Student: Which surface of immunity protein 27, from a bacterial polymorphic toxin system, does this 82-residue minibinder cover?

The target sequence is MNSNMIDHSEVEIAGRWIEADGKIRPDEACHRIEQLTEKHLTQIVNSPIGGDWEILYRDPSDGRYWEKTYPQGEMQGGGPPCLRAIDIAEARSKYDVAGS

The starting binder is SIEEKAEKSKEKTIEAAEKYLSEEDAEEFIKNFEEVADMFDPDGQILVAMFFERGLLKSVANGEKPDSEEYKEKMLRILKNQ

Folding the sequences together gives this model.
Amino acid sequence: MNSNMIDHSEVEIAGRWIEADGKIRPDEACHRIEQLTEKHLTQIVNSPIGGDWEILYRDPSDGRYWEKTYPQGEMQGGGPPCLRAIDIAEARSKYDVAGS
Amino acid sequence: SIEEKAEKSKEKTIEAAEKYLSEEDAEEFIKNFEEVADMFDPDGQILVAMFFERGLLKSVANGEKPDSEEYKEKMLRILKNQ
């Protein structure tokens, strides 16, 4: 699978931190999320409340909306990222998308 | 290499602390940052650096001192809960 693409059946990519050889490292899902948000997904807007810790993206290949959050960081950020598909109603409500 | 990317990310975070904070506050921030970063391998150090840098810049934009001890405590709680 091309790590720069998301399959239409995927709705969530959740990162975890794992312990290996006495060190902590991000797992492969963390790396994939960063690659997708850097090279594939189009950044739309940050959440008015969450700022840099809640960011809305759009997949240009199929038009789906995705939010990048940090579920274990609560409202203050930090920890492994999570990328979750959301519908247009949720995107409009949470992210104040223009024309909503 | 990933090691080079990690070093650049850490340097960026340290330089931001030195740029925006007093000498005393920068020393505190860098100490807490390095303590957490040292727990991670190079891939993880990039993420720790991003977390600390974003918190720093947000605090500076709000005219506030960054609470780097709290950043460290939050990262440790996340690790405990994994």
């Amino acid at each position: 699978m091309n790590s720069n693409m998301i399959d239409h059946s995927e709705v969530e990519i959740a990162g975890r931190w794992i312990e290996a050889d006495g060190k902590i490292r991000p797992d492969e899902a963390c790396h994939r999320i960063e690659q997708l948000t850097e090279k594939h997904l189009t950044q739309i807007v940050n959440s008015p409340i969450g700022g840099d810790w809640e960011i809305l993206y759009r997949d240009p290949s199929d038009g789906r909306y995705w939010e990048k959050t940090y579920p274990q960081g609560e409202m203050q950020g930090g920890g492994p990222p999570c990328l979750r598909a959301i519908d247009i109603a949720e995107a409009r409500s949470k992210y104040d998308v223009a024309g909503s | 290499s990933i090691e080079e990317k990690a070093e650049k990310s850490k340097e960026k975070t340290i330089e931001a602390a030195e740029k925006y904070l007093s000498e005393e506050d920068a020393e505190e921030f860098i100490k807490n940052f390095e303590e957490v970063a040292d727990m991670f391998d190079p891939d993880g150090q990039i993420l720790v650096a991003m977390f600390f840098e974003r918190g720093l810049l947000k605090s500076v934009a709000n005219g506030e001192k960054p609470d780097s001890e709290e950043y460290k405590e939050k990262m440790l709680r996340i690790l405990k809960n994994q």

Tutor: The site spans strands bearing target Trp17 and Ile24, and loops bearing Trp53 and a glycine-rich stretch around Gln76. The starting binder has no reliable placement there. All structures and binding effects we discuss are computed predictions, not measurements.

Student: What is the expected outcome of F40Y, in a binder loop?

Tutor: Binding is likely impaired relative to the reference, meaning the best design so far, here the start. Tyrosine adds a hydroxyl, but neither design docks convincingly, so contacts cannot explain the loss.

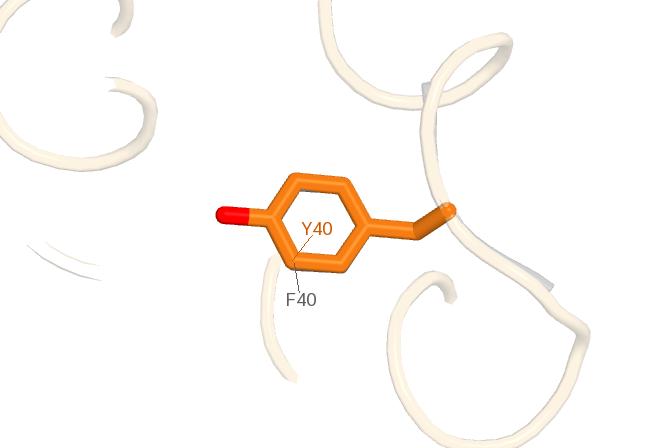
F40Y, with the old binder laid onto the new pose, shows the old side chain in gray and the new in orange, with no target residue (blue elsewhere) near enough to draw. Each close-up shows one of several predicted models, with close polar atoms joined by dashes; a bond that most other predictions lack is treated as absent in the text.

Student: Is binding tighter, looser or the same with K74N, in helix 4?

Tutor: Tighter, by prediction, and this mutant becomes the reference. The binder now has a defined pose, with its Asn74 grazing target Glu74 and Gln76. Such light contact leaves the gain largely unexplained.

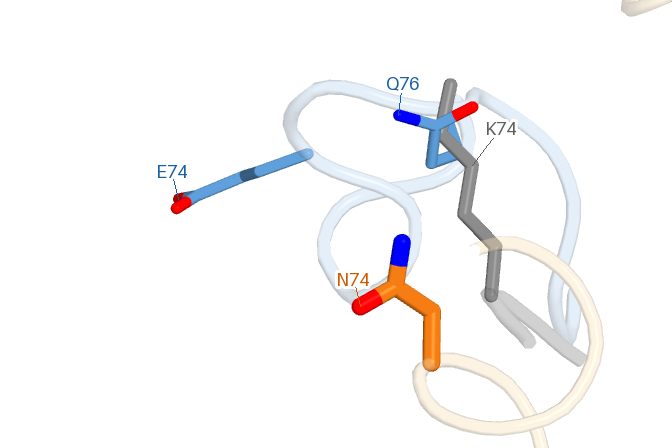
K74N is shown beside target Glu74 and Gln76.

Student: Would the loop mutant D41P be preferred over the reference?

Tutor: No, the reference is predicted to bind far better. Binder Asp41 lies against target Arg25 and forms a backbone-to-backbone hydrogen bond with target Ile24. With proline, no dependable pose remains. Its ring restricts the backbone and removes the amide hydrogen, which probably spoils that pairing.

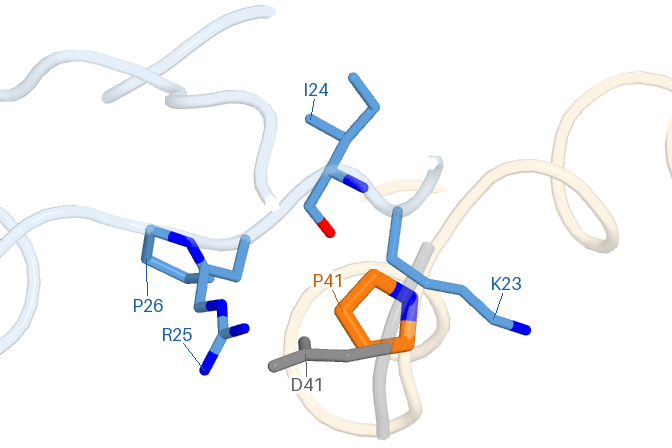
D41P is shown with target Lys23, Ile24, Arg25 and Pro26.

Student: How should the mutant combining F40Y, L47I, E70D and R77E rank?

Tutor: Far below the reference in predicted binding. In the reference, binder Phe40 rests on target Trp17 and Ile24, and Leu47 in helix 3 on target Pro26. In helix 4, Glu70 skims target Gln76, and Arg77 skims target Gln72 and Glu74. The mutant cannot be placed reliably, and the blame cannot be divided.

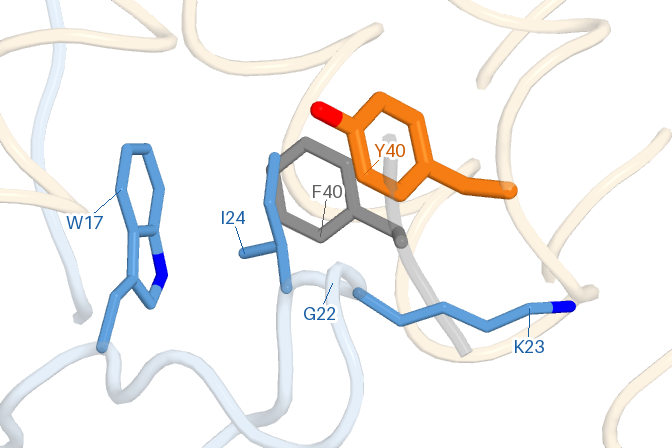
F40Y is shown with target Trp17, Gly22, Lys23 and Ile24.

Student: Does F40Y alone make the association less stable, now that Asn74 is present?

Tutor: Yes, it is predicted to be less stable. Binder Tyr40 still meets target Trp17 and Ile24, while binder Leu47 gains contact with Trp17 and binder Ile78 with target Gly78. Perhaps a hydroxyl is costly beside such nonpolar partners.

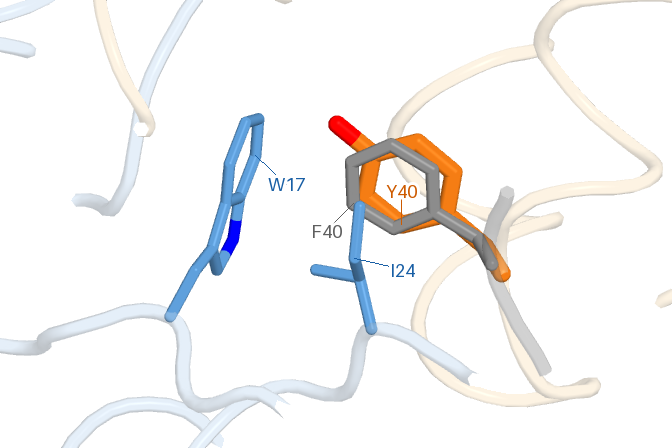
F40Y is shown against target Trp17 and Ile24.

Student: What should I expect from F40V?

Tutor: Binding is likely to be severely impaired, and the pose becomes uncertain. Valine is presumably too short to replace the ring against target Trp17 and Ile24.

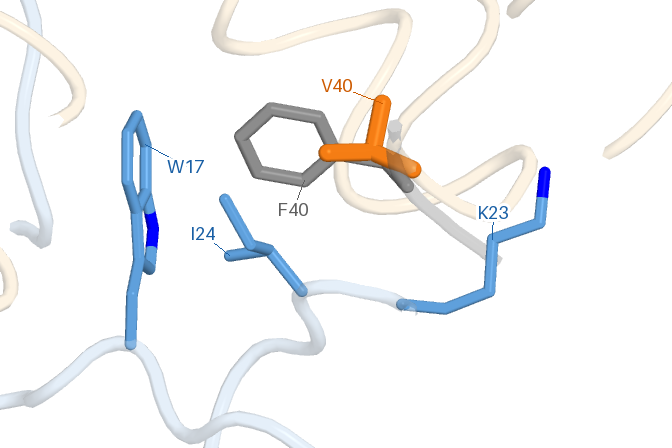
F40V is shown with target Trp17, Lys23 and Ile24.

Student: What is the verdict on R77P?

Tutor: Much looser, as computed. Binder Arg77 only brushes target Gln72 and Glu74, yet the mutant has no settled pose. The likely cause is proline disrupting helix 4, more than the loss of those contacts.

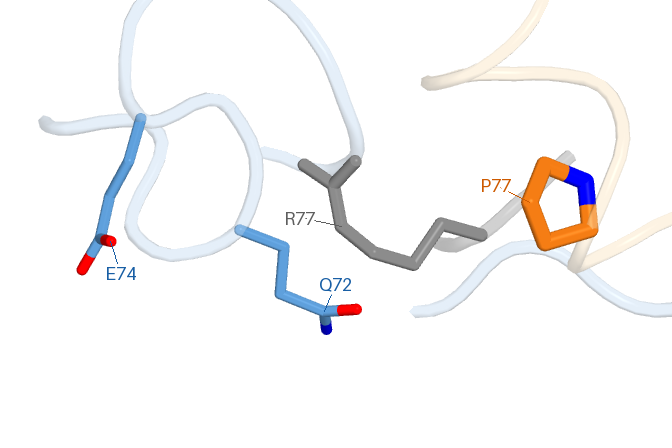
R77P, laid onto the earlier pose, is shown near target Gln72 and Glu74.

Student: Would Y71L, also in helix 4, be preferred?

Tutor: Yes, it is predicted to bind better and becomes the reference. Binder Tyr71 leans on target Gln76, which leucine hardly reaches. Elsewhere, binder Met50 gains contact with target Trp53, while binder Met39 stops nestling against target Ile24. The benefit may come from this readjustment.

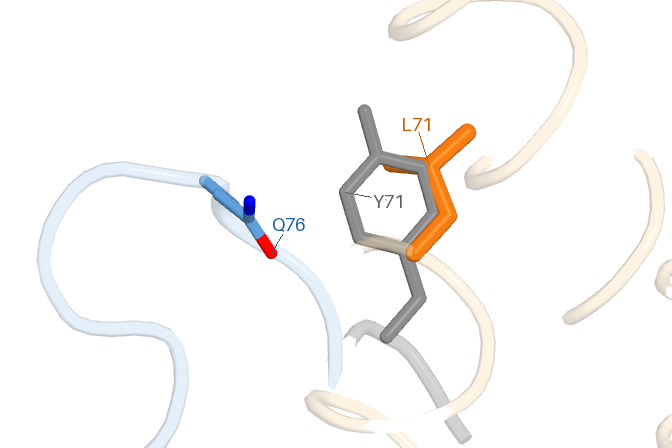
Y71L is shown beside target Gln76.

Student: Where does a mutant with F40W, R54D and E70D rank?

Tutor: Far below the reference, by prediction. Binder Trp40 still meets target Trp17 and Ile24. Arg54 in helix 3 lies along target Asp52 and Trp53 and hydrogen-bonds to the Asp52 backbone, whereas aspartate only grazes target Trp53 and Gln76, and may be repelled by Asp52. Shortening binder Glu70 removes the hydrogen bond it now makes to Gln76, and binder Gln82 loses its bond to target Gln72. Any of the mutations could contribute.

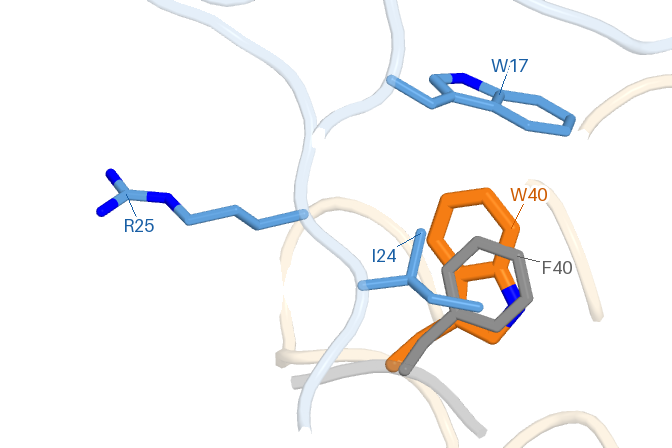
F40W is shown with target Trp17, Ile24 and Arg25.

Student: Does F40Y destabilize the association with Leu71 in place?

Tutor: Yes, the predicted loss is large. Phenylalanine's fit against target Trp17 and Ile24 gives way to an uncertain pose, again suggesting that the hydroxyl is poorly accommodated.

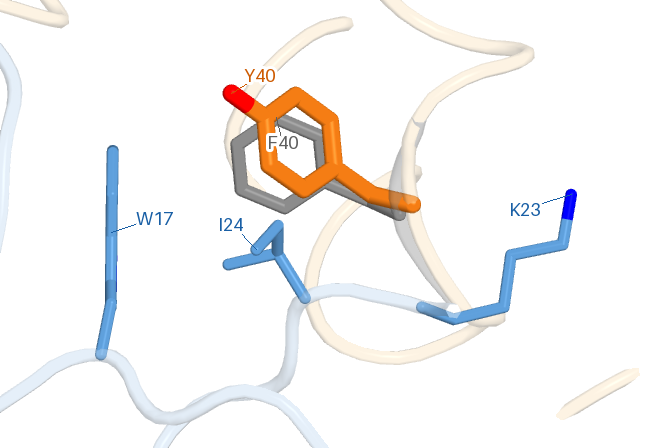
F40Y, laid onto the earlier pose, is shown with target Trp17, Lys23 and Ile24.

Student: What is expected from D41E, G55N, L71Y and L79I together?

Tutor: Binding is likely improved, and all are carried forward. Binder Glu41 keeps the backbone bond to target Ile24 and adds contact with target Lys23, while the salt bridge to target Arg25 passes to binder Asp43. Asn55 in helix 3 hydrogen-bonds to the target Gln76 backbone, where glycine offers no lasting contact. Ile79 in helix 4 covers target Trp17 and Ile24 as leucine does, and the restored binder Tyr71 has no consistent partner. The new polar links may help, but no mutation is isolated.

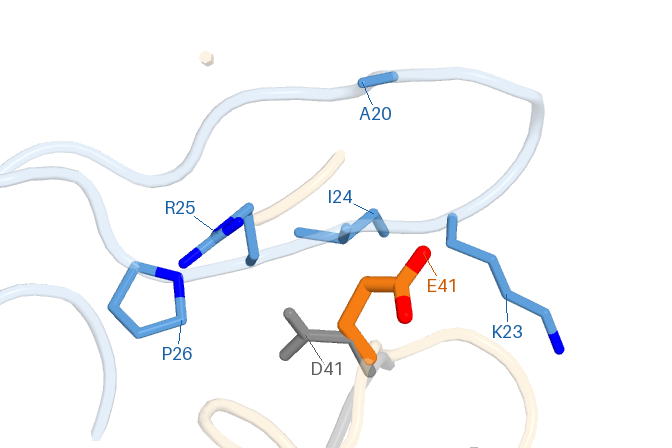
D41E is shown with target Lys23, Ile24 and Arg25 and their neighbors.

Student: Is D43E, in helix 3, tighter, looser or the same?

Tutor: Far looser in the prediction. Binder Asp43 tucks against target Arg25, Pro26 and His31, with a salt bridge to the arginine and a hydrogen bond to the histidine. Glutamate keeps the charge but yields no trustworthy pose, so its extra length probably misplaces the carboxylate.

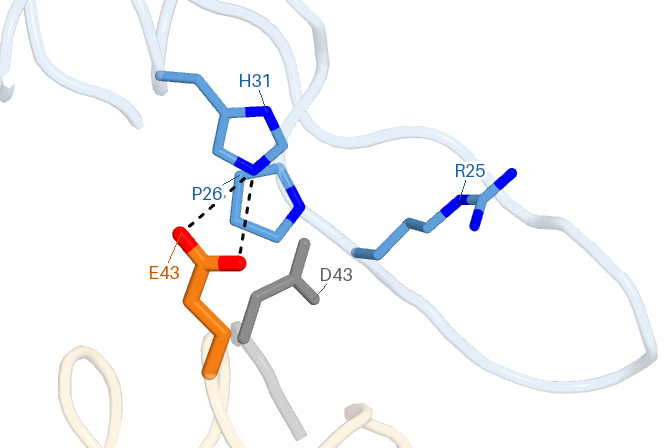
D43E is shown with target Arg25, Pro26 and His31.

Student: Would a mutant with E41M, F51Y and Y71N be preferred?

Tutor: Yes, it is expected to bind better, and it becomes the reference. Binder Met41 keeps glutamate's contacts, suggesting that charge is dispensable there. In helix 3, Tyr51 retains phenylalanine's contacts with target Trp53 and Gly78, trades target Trp17, Tyr70 and Gly79 for Gln76 and Gly77, and hydrogen-bonds to Gln76. Binder Asn71 also bonds to Gln76, and binder Asn55 settles against it. This network plausibly helps, though no single mutation can take the credit.

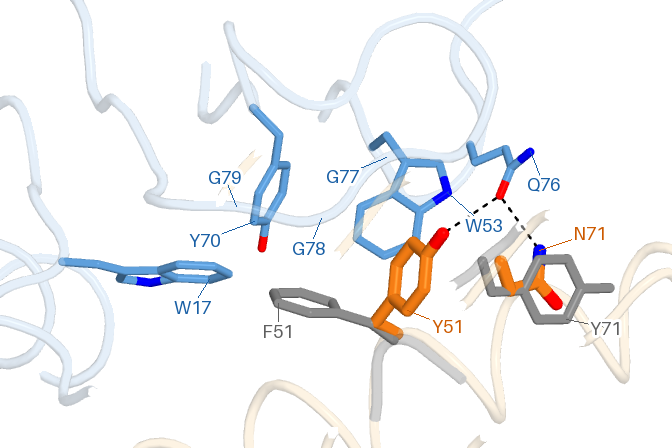
F51Y and Y71N are shown with target Trp17, Trp53, Tyr70 and Gln76 through Gly79.

Student: How does the combination of F40L, D43Y, R54Y and E70D rank?

Tutor: Far below the reference, as modelled, with no credible docking. It replaces the ring against target Trp17 and Ile24, along with the side chains bonding to target Arg25, His31, Asp52 and Gln76. Their separate costs are unknown.

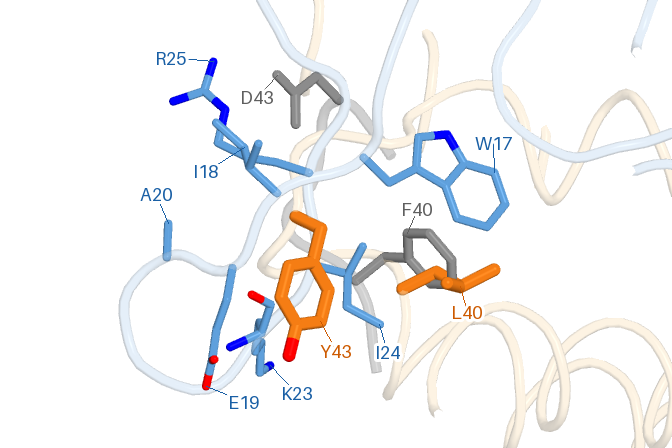
D43Y and F40L, laid onto the earlier pose, are shown with target residues including Trp17, Ile24 and Arg25.

Student: Do M50Y, R54Y and R77V make the association less stable?

Tutor: Yes, much less stable by prediction. In helix 3, Tyr50 keeps methionine's contact with target Trp53 but loses target Tyr70, and Tyr54 stays against target Asp52 and Trp53 without arginine's hydrogen bond. Binder Arg77 now has a salt bridge to target Glu74 and a bond to the target Gln72 backbone, both absent with valine. Binder Tyr51 and Asn55 also lose their bonds to target Gln76. The missing polar links probably add up.

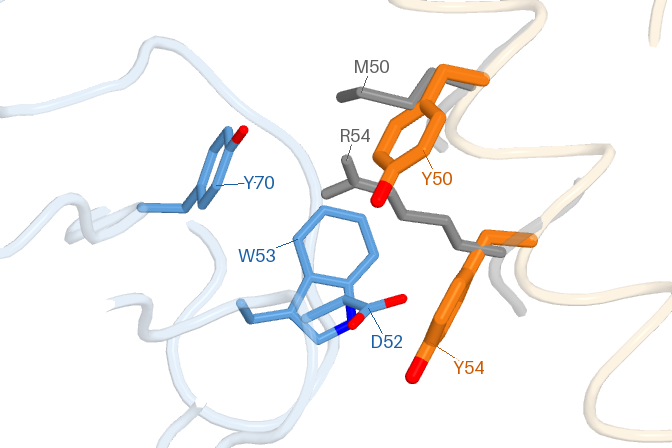
R54Y and M50Y are shown with target Asp52, Trp53 and Tyr70.

Student: What is the outlook for D38I, E70Y, I78K and Q82I?

Tutor: Binding is likely much impaired, and the pose shifts. Ile38 in helix 2 gains a backbone hydrogen bond to target Lys23, but binder Tyr70 loses glutamate's bond to target Gln76. In helix 4, Ile78 fits against target Trp17, Gln72 and Gly79, whereas lysine merely skims target Gln72 and Gly73. At the binder's end, Ile82 lacks glutamine's bonds to Gln72 and the Trp17 backbone. Both nonpolar and polar losses may matter.

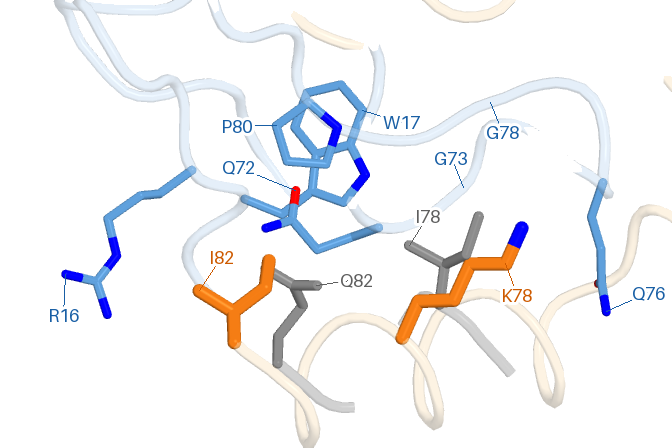
I78K and Q82I are shown with target residues including Arg16, Trp17, Gln72 and Gly73.

Student: What is the verdict on Y51R?

Tutor: Far looser, according to the prediction. Arginine stays on target Trp53 and bonds to the target Gly79 backbone, but leaves target Gln76. Binder Met50 loses target Trp53 and Tyr70, and binder Arg54 loses its bond to target Asp52. Another positive charge so near Arg54 may unsettle this face of the helix.

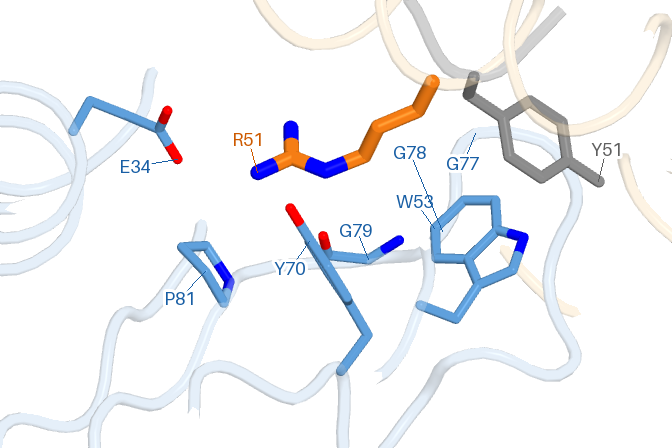
Y51R is shown with target residues including Trp53, Tyr70 and Gly77 through Gly79.

Student: Would M41V be preferred over the reference?

Tutor: No, the reference is predicted to bind better. Valine keeps the contacts with target Lys23, Ile24 and Arg25, but binder Asp43 loses its hold on Arg25, salt bridge included. Branching next to the backbone may alter the loop's shape.

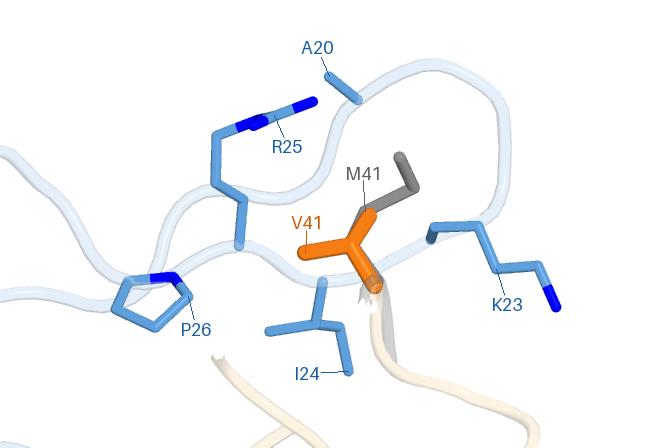
M41V is shown with target Ala20 and Lys23 through Pro26.

Student: How should F40I rank?

Tutor: Far below the reference in computed binding. Isoleucine still touches target Trp17 and Ile24, while binder Leu47 moves from target Pro26 to Trp17. These changes hardly explain so large a loss, though a branched side chain may fit less closely than a flat ring.

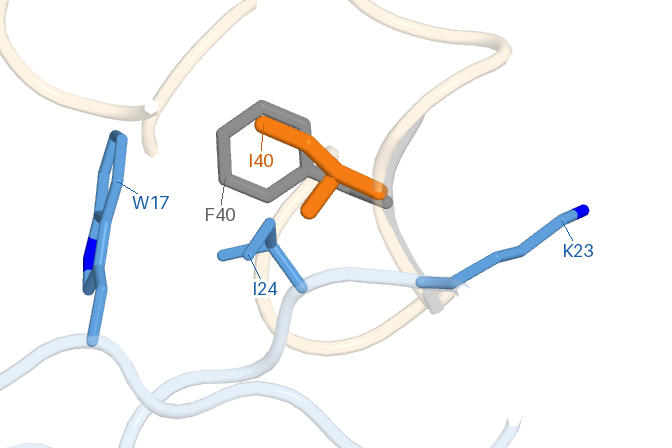
F40I is shown with target Trp17, Lys23 and Ile24.

Student: Which design comes out best?

Tutor: The one carrying D41M, F51Y, G55N, Y71N, K74N and L79I relative to the start. It is predicted to bind far better than the start, with a confidently modelled interface.

Its sequence is SIEEKAEKSKEKTIEAAEKYLSEEDAEEFIKNFEEVADMFMPDGQILVAMYFERNLLKSVANGEKPDSEENKENMLRIIKNQ

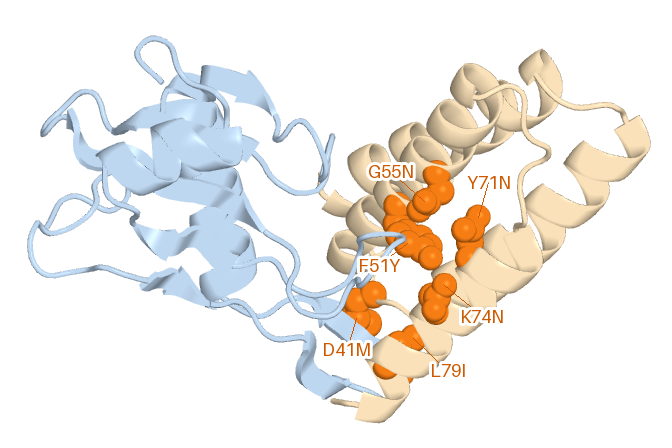
The final complex shows the target in pale blue and the binder in pale orange, with side chains that differ from the start as orange spheres.

Student: So what does this target want from a binder?

Tutor: The predictions favor nonpolar cover for target Trp17 and Ile24, from binder Phe40 and Ile79, with binder Met75 and Ile78 also on Trp17. Phenylalanine at binder position 40 outranks tyrosine, valine and isoleucine, while tryptophan and leucine appear only in losing combinations. Binder position 41 pairs its backbone with Ile24 and accepts aspartate, glutamate or methionine. Position 43 favors the short aspartate against target Arg25 and His31.

Across the target loops, the favored design sets binder Met50, Tyr51 and Arg54 on Trp53 and surrounds Gln76 with polar groups from binder Tyr51, Asn55, Glu70, Asn71 and Asn74. Of these, only Asn74 shows a gain on its own. Binder Arg77 and Gln82 add links around target Gln72 and Glu74. The predictions disfavor proline at binder positions 41 and 77, valine at 41, glutamate at 43, arginine at 51, and combinations that strip away those hydrogen bonds.